# Designing a nanobody against an Algoriphagus nucleotidyltransferase domain

The target is a polymerase beta nucleotidyltransferase domain-containing protein from Algoriphagus.

Target sequence: MNQSTQHNVLASELGLKDSQLEEIRNFADKNPAIEEVIVYGSRAKGNYRPGSDVDLILVGKDLKLADQLSFWNDLDDSYQPYFFDVAILHQIQNDSLLEHIERVGKKIFVREV

Starting nanobody, numbered sequentially along the chain: QVQLVESGGGLVQPGGSLRLSCAASGFTFDDYQMGWFRQDPGKEREFVAALRWYGDSTAYADSVKGRFTISRDNAKNTLYLQMNNPKPEDTAVYYCARQQAITSRLRLDLVDYWGQGTQVTVSS

Backbone model:
């Protein structure tokens, strides 16, 4: 088994509680089109502030805007105290953002096949 | 074809008001997150205001909070920026923007379509 960033990511490194991180994983697991979830931005870099957004990338070849909205609605309904940013990886056109995600992104969910 | 067309820019005195409009076509307007950026010469575009596609959630840059109001008219496929009490620092080209991501603010690196821009000049 390959060691992945998911195995090495602690919720505390992201400024989250263990229960909060697990809840995000459970929302991702509900939708088979979601193959991975990646945290990026300040929480992935460790320089977040209280109240920083949680920046999330959904990975999956079949992902559509409706999947993104459904996942975001689950997060919004969760009563977690954060604002969530949700984008789909294959919709991102900005090369600098793609390089940032590759360099610092932390996979918090990877679907088992 | 997606189009975003800004209008309503011009010269305004400090303490006055100006309303910018962004007419959108070629997509289902209320299915996207939309907002405004602005740009000074020689600088990157900066976020100004965002409105979620449900229309009940807004975000503002700290520099404009309490002075600018974003709104929309879904029947006209039009986004608005009401600029009250503009300051000389608000002088910039204002751009309407659309993105597919769902975020608390619009993100420069997630915008997929821009308007042509409209100049706002706040005189002293």

All structures and effects on binding described here are computed predictions, not measurements.

## Trial 1: p.Thr103Ser

The mutation p.Thr103Ser is predicted to destabilize the complex greatly. In the starting design, Thr103 of the binder's CDR3 rests against Asp85 on a target strand. Serine keeps the hydroxyl but lacks the methyl group, and no reliable binding mode emerges. Threonine's branched shape may help hold the loop extended along that strand.

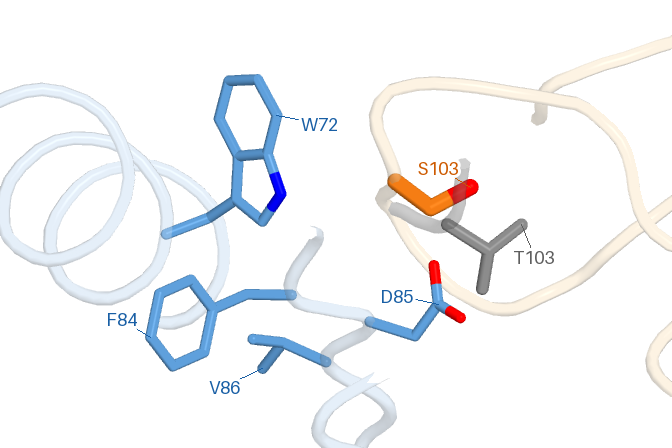
The p.Thr103Ser site near target Phe84, Asp85 and Val86, with the old side chain gray, the new one orange and target residues blue. Only one of the repeated predictions is pictured each time, with dashes for its possible hydrogen bonds; the text follows the consensus of the predictions, so the two can differ.

## Trial 2: p.Ile102Phe/p.Arg107Leu

With p.Ile102Phe/p.Arg107Leu, the nanobody is expected to be a much weaker binder. Both positions lie in CDR3. Ile102 nestles against the target's helical Gln68, Leu69 and Trp72, while Arg107 forms salt bridges with target Asp55 and Asp85. The variant cannot be placed with confidence. Phenylalanine may crowd the helix and leucine cannot pair with acids, but their effects are not separable here.

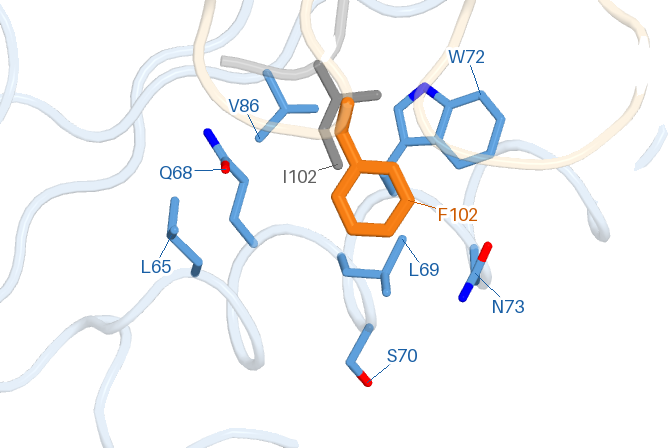
The p.Ile102Phe change, overlaid on the earlier pose, near target Gln68, Leu69 and Trp72.

## Trial 3: p.Ile102Thr

On its own, p.Ile102Thr is predicted to diminish binding sharply. Besides touching the helix, Ile102 hydrogen-bonds to target Val86, backbone to backbone. Threonine could in principle keep that bond, yet the docking becomes uncertain. Because it is smaller and more polar, the likely loss is hydrophobic contact with target Leu69 and Trp72.

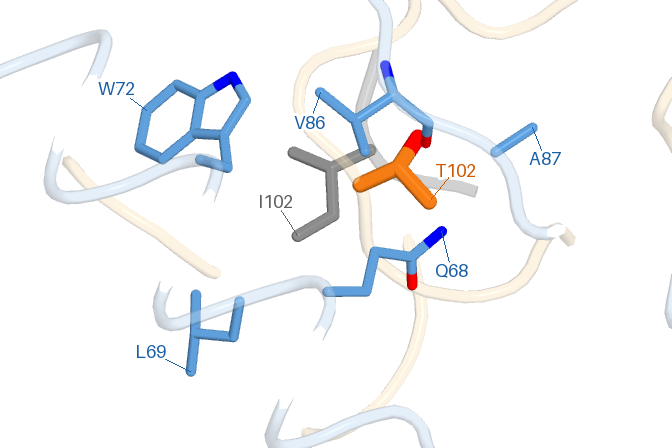
The p.Ile102Thr change, overlaid on the earlier pose, near target Leu69, Trp72 and Val86.

## Trial 4: p.Arg107Lys/p.Asp109Ser

The pair p.Arg107Lys/p.Asp109Ser is predicted to destabilize the complex. Binder Arg107 engages target Tyr40 as well as the two aspartates, and Asp109, also in CDR3, lies against target Asn94 and Leu97. No dependable pose results. Lysine keeps the charge but lacks arginine's broad array of hydrogen-bond donors, although the shorter serine could also be responsible.

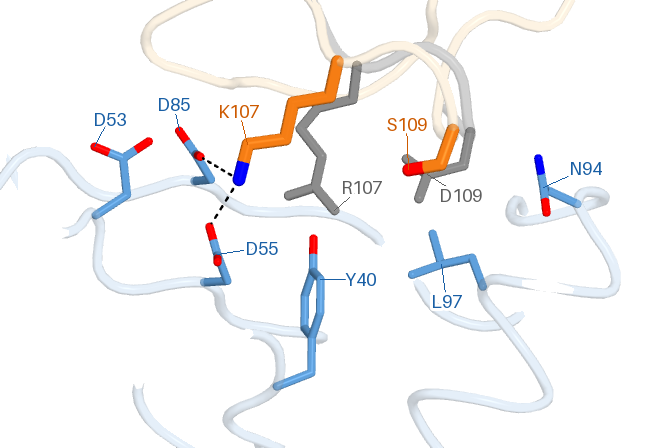
The p.Arg107Lys/p.Asp109Ser sites with target Tyr40, Asp55, Asp85, Asn94 and Leu97.

## Trial 5: p.Gln100Glu/p.Asp112Asn

A large boost in binding is predicted for p.Gln100Glu/p.Asp112Asn, and this variant becomes the current lead. In CDR3, Glu100 keeps glutamine's contact with target Gln91 and adds a hydrogen bond from its backbone to target Gln68. Binder Asp112 only grazed target Gln93, whereas Asn112 hydrogen-bonds to the backbone of Gln91.

An amide can donate a hydrogen bond where a carboxylate cannot, which may explain the new contact at 112. Neither mutation can take sole credit, and both are carried forward.

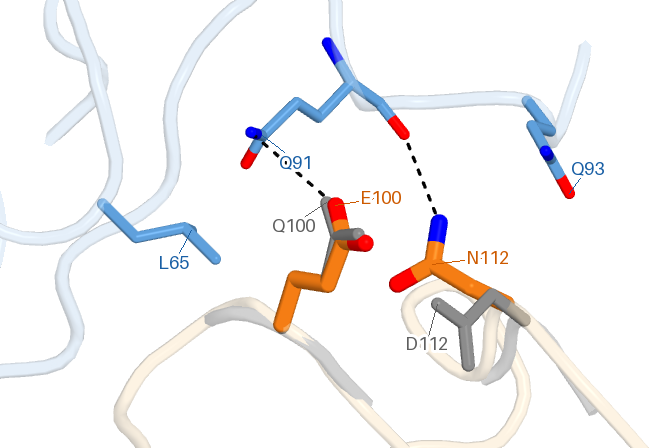
The p.Gln100Glu/p.Asp112Asn sites with target Leu65, Gln91 and Gln93.

## Trial 6: p.Arg107Ile

Introducing p.Arg107Ile is predicted to destabilize the complex severely relative to the current lead. Isoleucine can supply neither arginine's hydrogen bond to target Tyr40 nor its salt bridges to target Asp55 and Asp85, and the binder finds no convincing placement. This mutation isolates position 107, suggesting that the acidic patch needs a positively charged partner.

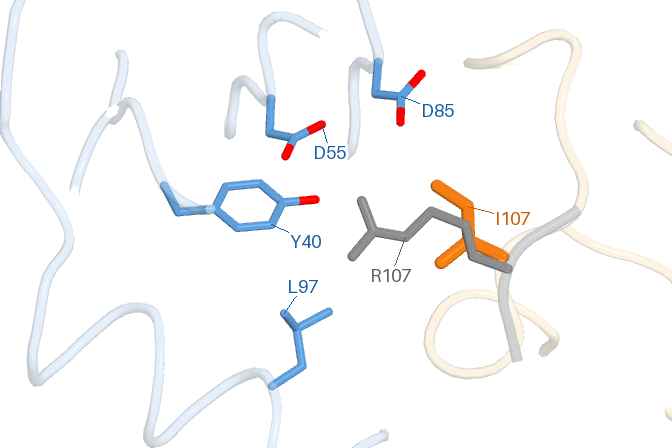
The p.Arg107Ile change, overlaid on the earlier pose, near target Tyr40, Asp55 and Asp85.

## Trial 7: p.Ser104Ile/p.Asn112Tyr

The p.Ser104Ile/p.Asn112Tyr variant is expected to be a far weaker binder. In the current lead, the backbone of CDR3's Ser104 hydrogen-bonds to target Asp85, and Asn112 bonds to the backbone of target Gln91. Both small polar residues become bulky ones, and the pose is left unresolved. Either might disturb these closely spaced interactions.

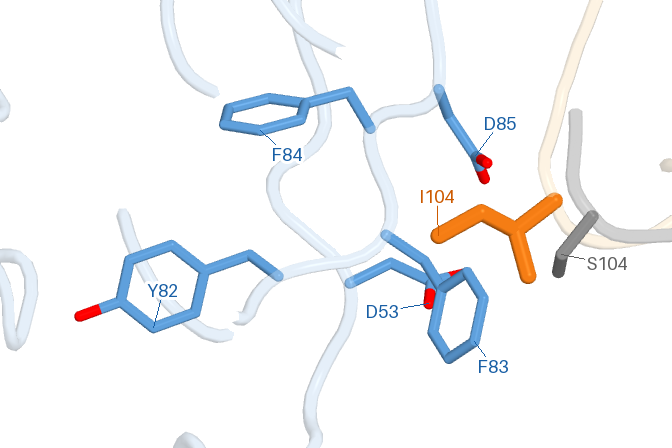
The p.Ser104Ile change, overlaid on the earlier pose, near target Asp53, Phe83 and Asp85.

## Trial 8: p.Tyr54Glu/p.Leu110Ala

Together, p.Tyr54Glu/p.Leu110Ala are predicted to diminish binding substantially. Tyr54 in CDR2 leans on target Trp72, and Leu110 in CDR3 covers target Ile92 and Leu97. The model offers no trustworthy arrangement for the variant. Both mutations remove nonpolar surface from hydrophobic contacts, a plausible cause that cannot be assigned to either alone.

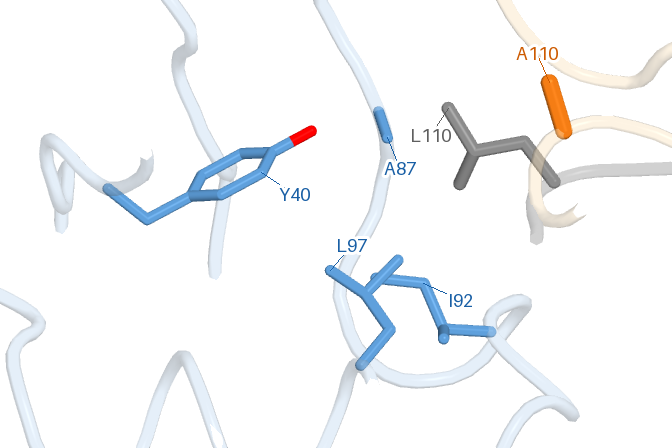
The p.Leu110Ala change, overlaid on the earlier pose, near target Ile92 and Leu97.

## Trial 9: p.Asp109Glu/p.Leu110Phe

A weaker binder is expected from p.Asp109Glu/p.Leu110Phe. Like aspartate, Glu109 meets target Asn94 and Leu97. Phe110 retains leucine's contacts with target Ile92 and Leu97 and also reaches Ala87. The contacts do not explain the decline, a reminder that touching more of the target need not mean fitting it better.

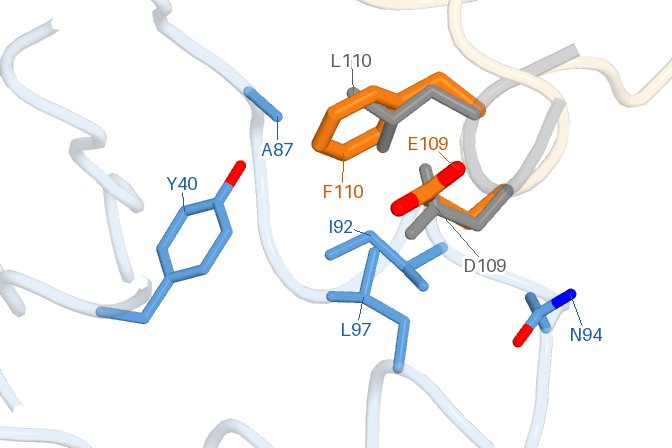
The p.Asp109Glu/p.Leu110Phe sites with target Ala87, Ile92, Asn94 and Leu97.

## Trial 10: p.Tyr32Met/p.Arg107Trp

Combining p.Tyr32Met/p.Arg107Trp is predicted to destabilize the complex strongly. Tyr32 in CDR1 normally sits against target Leu65, and Arg107 pairs with target Asp55 and Asp85. No well-defined pose is obtained. An uncharged indole cannot replace those salt bridges, which fits the earlier results at 107 and leaves methionine's effect unknown.

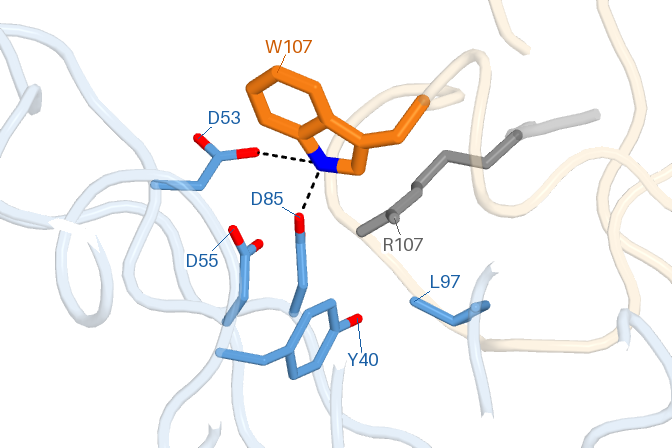
The p.Arg107Trp site with target Tyr40, Asp55 and Asp85.

## Trial 11: p.Tyr32His/p.Val111Pro

Binding is predicted to diminish steeply with p.Tyr32His/p.Val111Pro, and the binder's position becomes uncertain. Histidine offers target Leu65 a smaller, more polar ring than tyrosine does. Val111 in CDR3 only brushes target Gln93, but proline restricts the backbone and removes its NH group. It could therefore distort the loop even from a peripheral position.

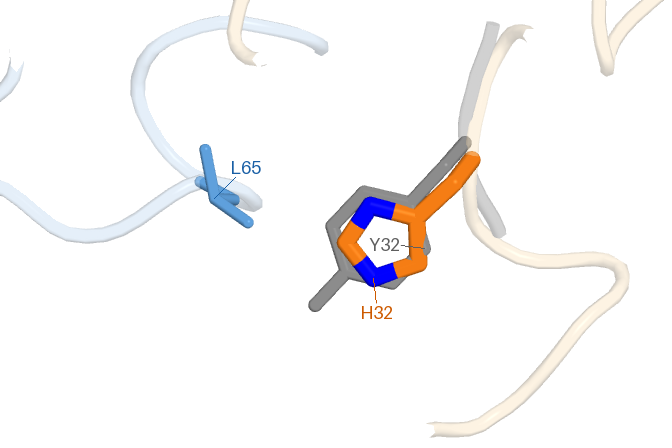
The p.Tyr32His change, overlaid on the earlier pose, near target Leu65.

## Trial 12: p.Tyr54Ser/p.Asn112Asp

The mutations p.Tyr54Ser/p.Asn112Asp are expected to yield a much weaker binder. Serine removes the ring that meets target Trp72, while restoring aspartate at 112 removes the amide that bonds to target Gln91's backbone. No credible docking remains. Since binder position 54 changes too, this reversion does not establish how much Asn112 contributes.

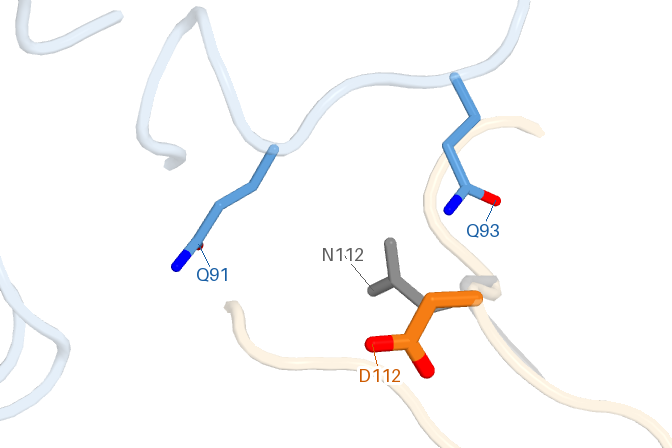
The p.Asn112Asp change, overlaid on the earlier pose, near target Gln91 and Gln93.

## Trial 13: p.Arg52Leu/p.Ala101Phe

For p.Arg52Leu/p.Ala101Phe, the prediction is a heavily destabilized complex. In CDR2, Arg52 scarcely reaches target Trp72, and leucine makes no persistent contact. In CDR3, Ala101 touches target Ala87, whereas phenylalanine spreads across Tyr40, Ile57, Asp85, Val86 and Ala87.

The binder also shifts. Its Tyr32, Tyr54 and Arg98 gain contacts, but Tyr32 leaves target Leu65, Glu100 stops packing against target Gln91, and Ser104 loses its backbone bond to target Asp85. The large ring may be displacing the loop, though Leu52 could contribute.

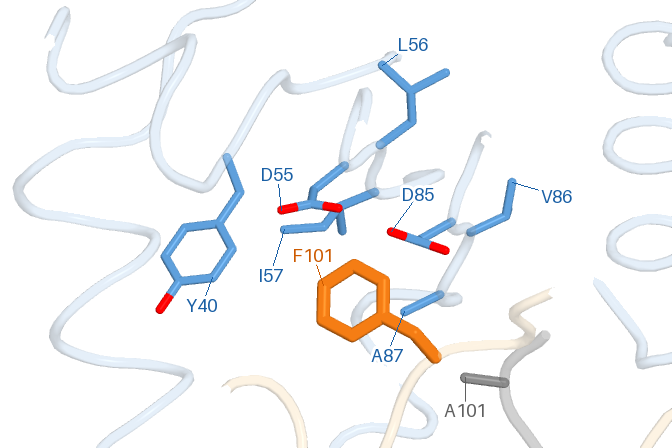
The p.Ala101Phe site with target Tyr40, Ile57, Asp85, Val86 and Ala87.

## Trial 14: p.Glu100Lys/p.Thr103Ser

The combination p.Glu100Lys/p.Thr103Ser is predicted to diminish binding greatly. Lysine reverses the charge at a position that contacts target Gln68 and Gln91, and serine trims the side chain beside target Asp85. The pose is again unreliable. Ser103 alone was highly unfavorable in the starting design, so this trial says little about lysine.

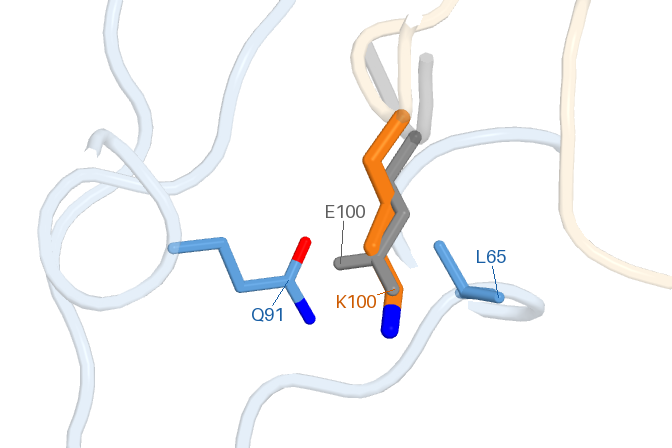
The p.Glu100Lys site with target Leu65 and Gln91.

## Trial 15: p.Gly55Arg

The single mutation p.Gly55Arg is predicted to stabilize the complex and is carried forward into the current lead. Gly55 in CDR2 has no lasting contact with the target. Arginine lies along target Trp72, hydrogen-bonds to Asn73 and forms salt bridges with Asp76 and Asp77. Neighboring binder Tyr54 also gains contact with target Leu69.

Arginine appears well matched to this helix, with a long stem for the aromatic surface and a positive tip for the acids.

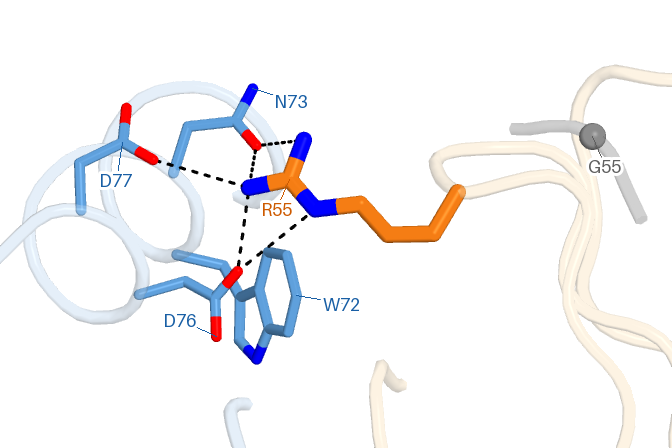
The p.Gly55Arg site, with the old binder overlaid on the new pose, near target Trp72, Asn73, Asp76 and Asp77.

## Trial 16: p.Arg55Tyr/p.Asp109Asn

Against the current lead, p.Arg55Tyr/p.Asp109Asn is expected to be a far weaker binder. Tyr55 still touches target Trp72 and hydrogen-bonds to Asp76, but the salt bridges and the bond to Asn73 disappear. Asn109 keeps aspartate's contacts with target Asn94 and Leu97. Lost charge pairing is a plausible explanation, although neutralizing binder position 109 may matter too.

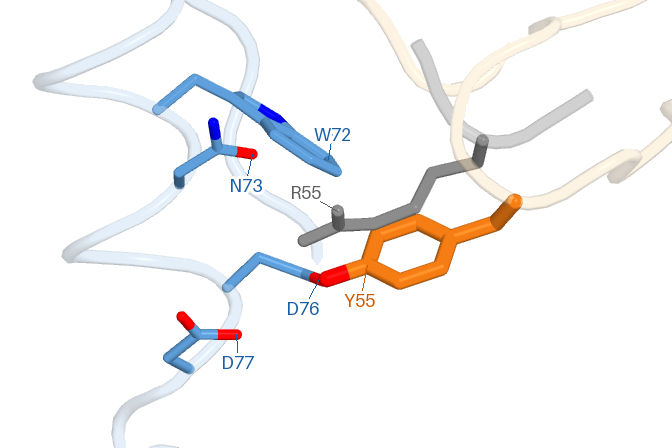
The p.Arg55Tyr site with target Trp72, Asn73, Asp76 and Asp77.

## Trial 17: p.Thr103Asn

Substituting p.Thr103Asn is predicted to destabilize the complex considerably. Threonine's contact with target Asp85 gives way to an uncertain pose. Asparagine, like serine, is polar but lacks a branch at the beta carbon. Both results suggest that threonine's shape matters beside this strand, and that polarity alone is insufficient.

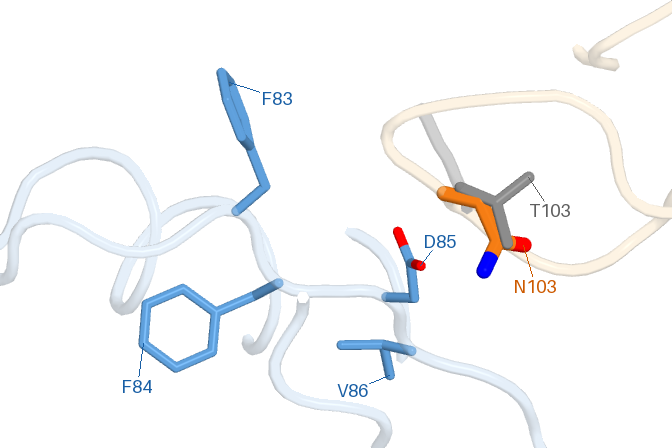
The p.Thr103Asn site with target Phe83, Phe84, Asp85 and Val86.

## Trial 18: p.Tyr32Pro/p.Asp109His

With p.Tyr32Pro/p.Asp109His, binding is predicted to diminish. Proline gives up tyrosine's contact with target Leu65, while His109 remains against target Asn94 and Leu97. Binder Asn112 also stops packing on target Gln93. The lost contacts may account for the decline, but the two mutations cannot be judged individually.

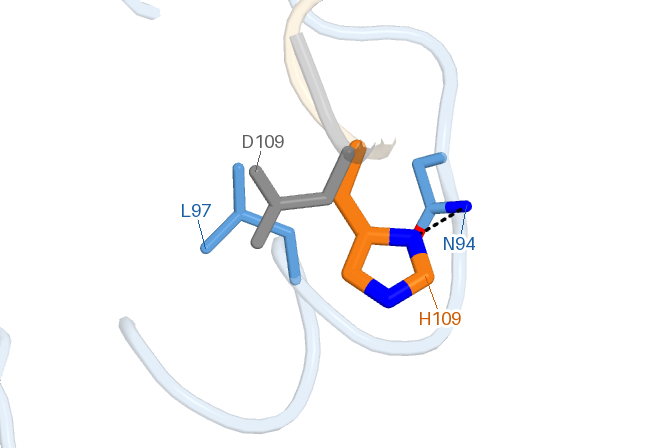
The p.Asp109His site with target Asn94 and Leu97.

## The final design

The best design overall comes from trial 15 and carries p.Gly55Arg/p.Gln100Glu/p.Asp112Asn. It has a confidently modelled interface and is expected to be a much stronger binder than the starting nanobody.

Final sequence: QVQLVESGGGLVQPGGSLRLSCAASGFTFDDYQMGWFRQDPGKEREFVAALRWYRDSTAYADSVKGRFTISRDNAKNTLYLQMNNPKPEDTAVYYCARQEAITSRLRLDLVNYWGQGTQVTVSS

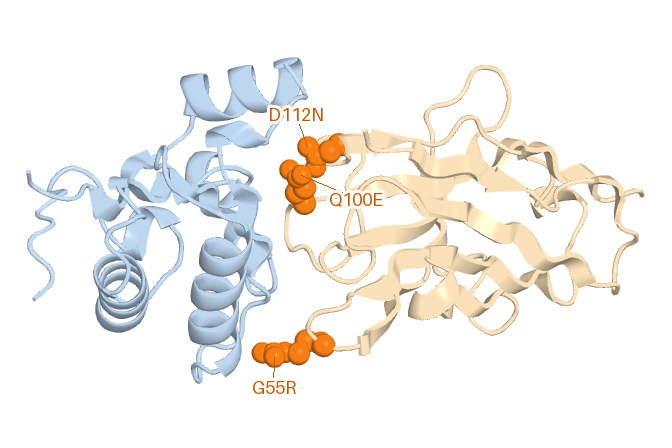
The whole final complex, with the target pale blue, the binder pale orange and side chains that differ from the start as orange spheres.

## What this target wants from a binder

The predictions favor a CDR3 that follows the target strand from Asp85 to Ala87, with hydrophobic Ile102 against the adjacent helix and branched Thr103 beside Asp85. They also favor an arginine at each of two acidic patches: binder Arg107 for target Asp55 and Asp85, and binder Arg55 for target Asp76 and Asp77. Single mutations support all four choices.

Evidence elsewhere comes from paired mutations and is less specific. It favors Glu100 with Asn112 near target Gln91, small residues at binder positions 101 and 104, and retention of Asp109. Binder Tyr32, Tyr54 and Leu110 cover nonpolar surfaces at target Leu65, Leu69/Trp72 and Ile92/Leu97, respectively.

The predictions argue against removing either arginine's charge, shrinking the hydrophobic contacts or forcing bulky residues into CDR3. Even conservative swaps, such as serine for Thr103, can be costly. They favor instead new polar contacts around the existing core, made with side chains that complement the nearby target surface.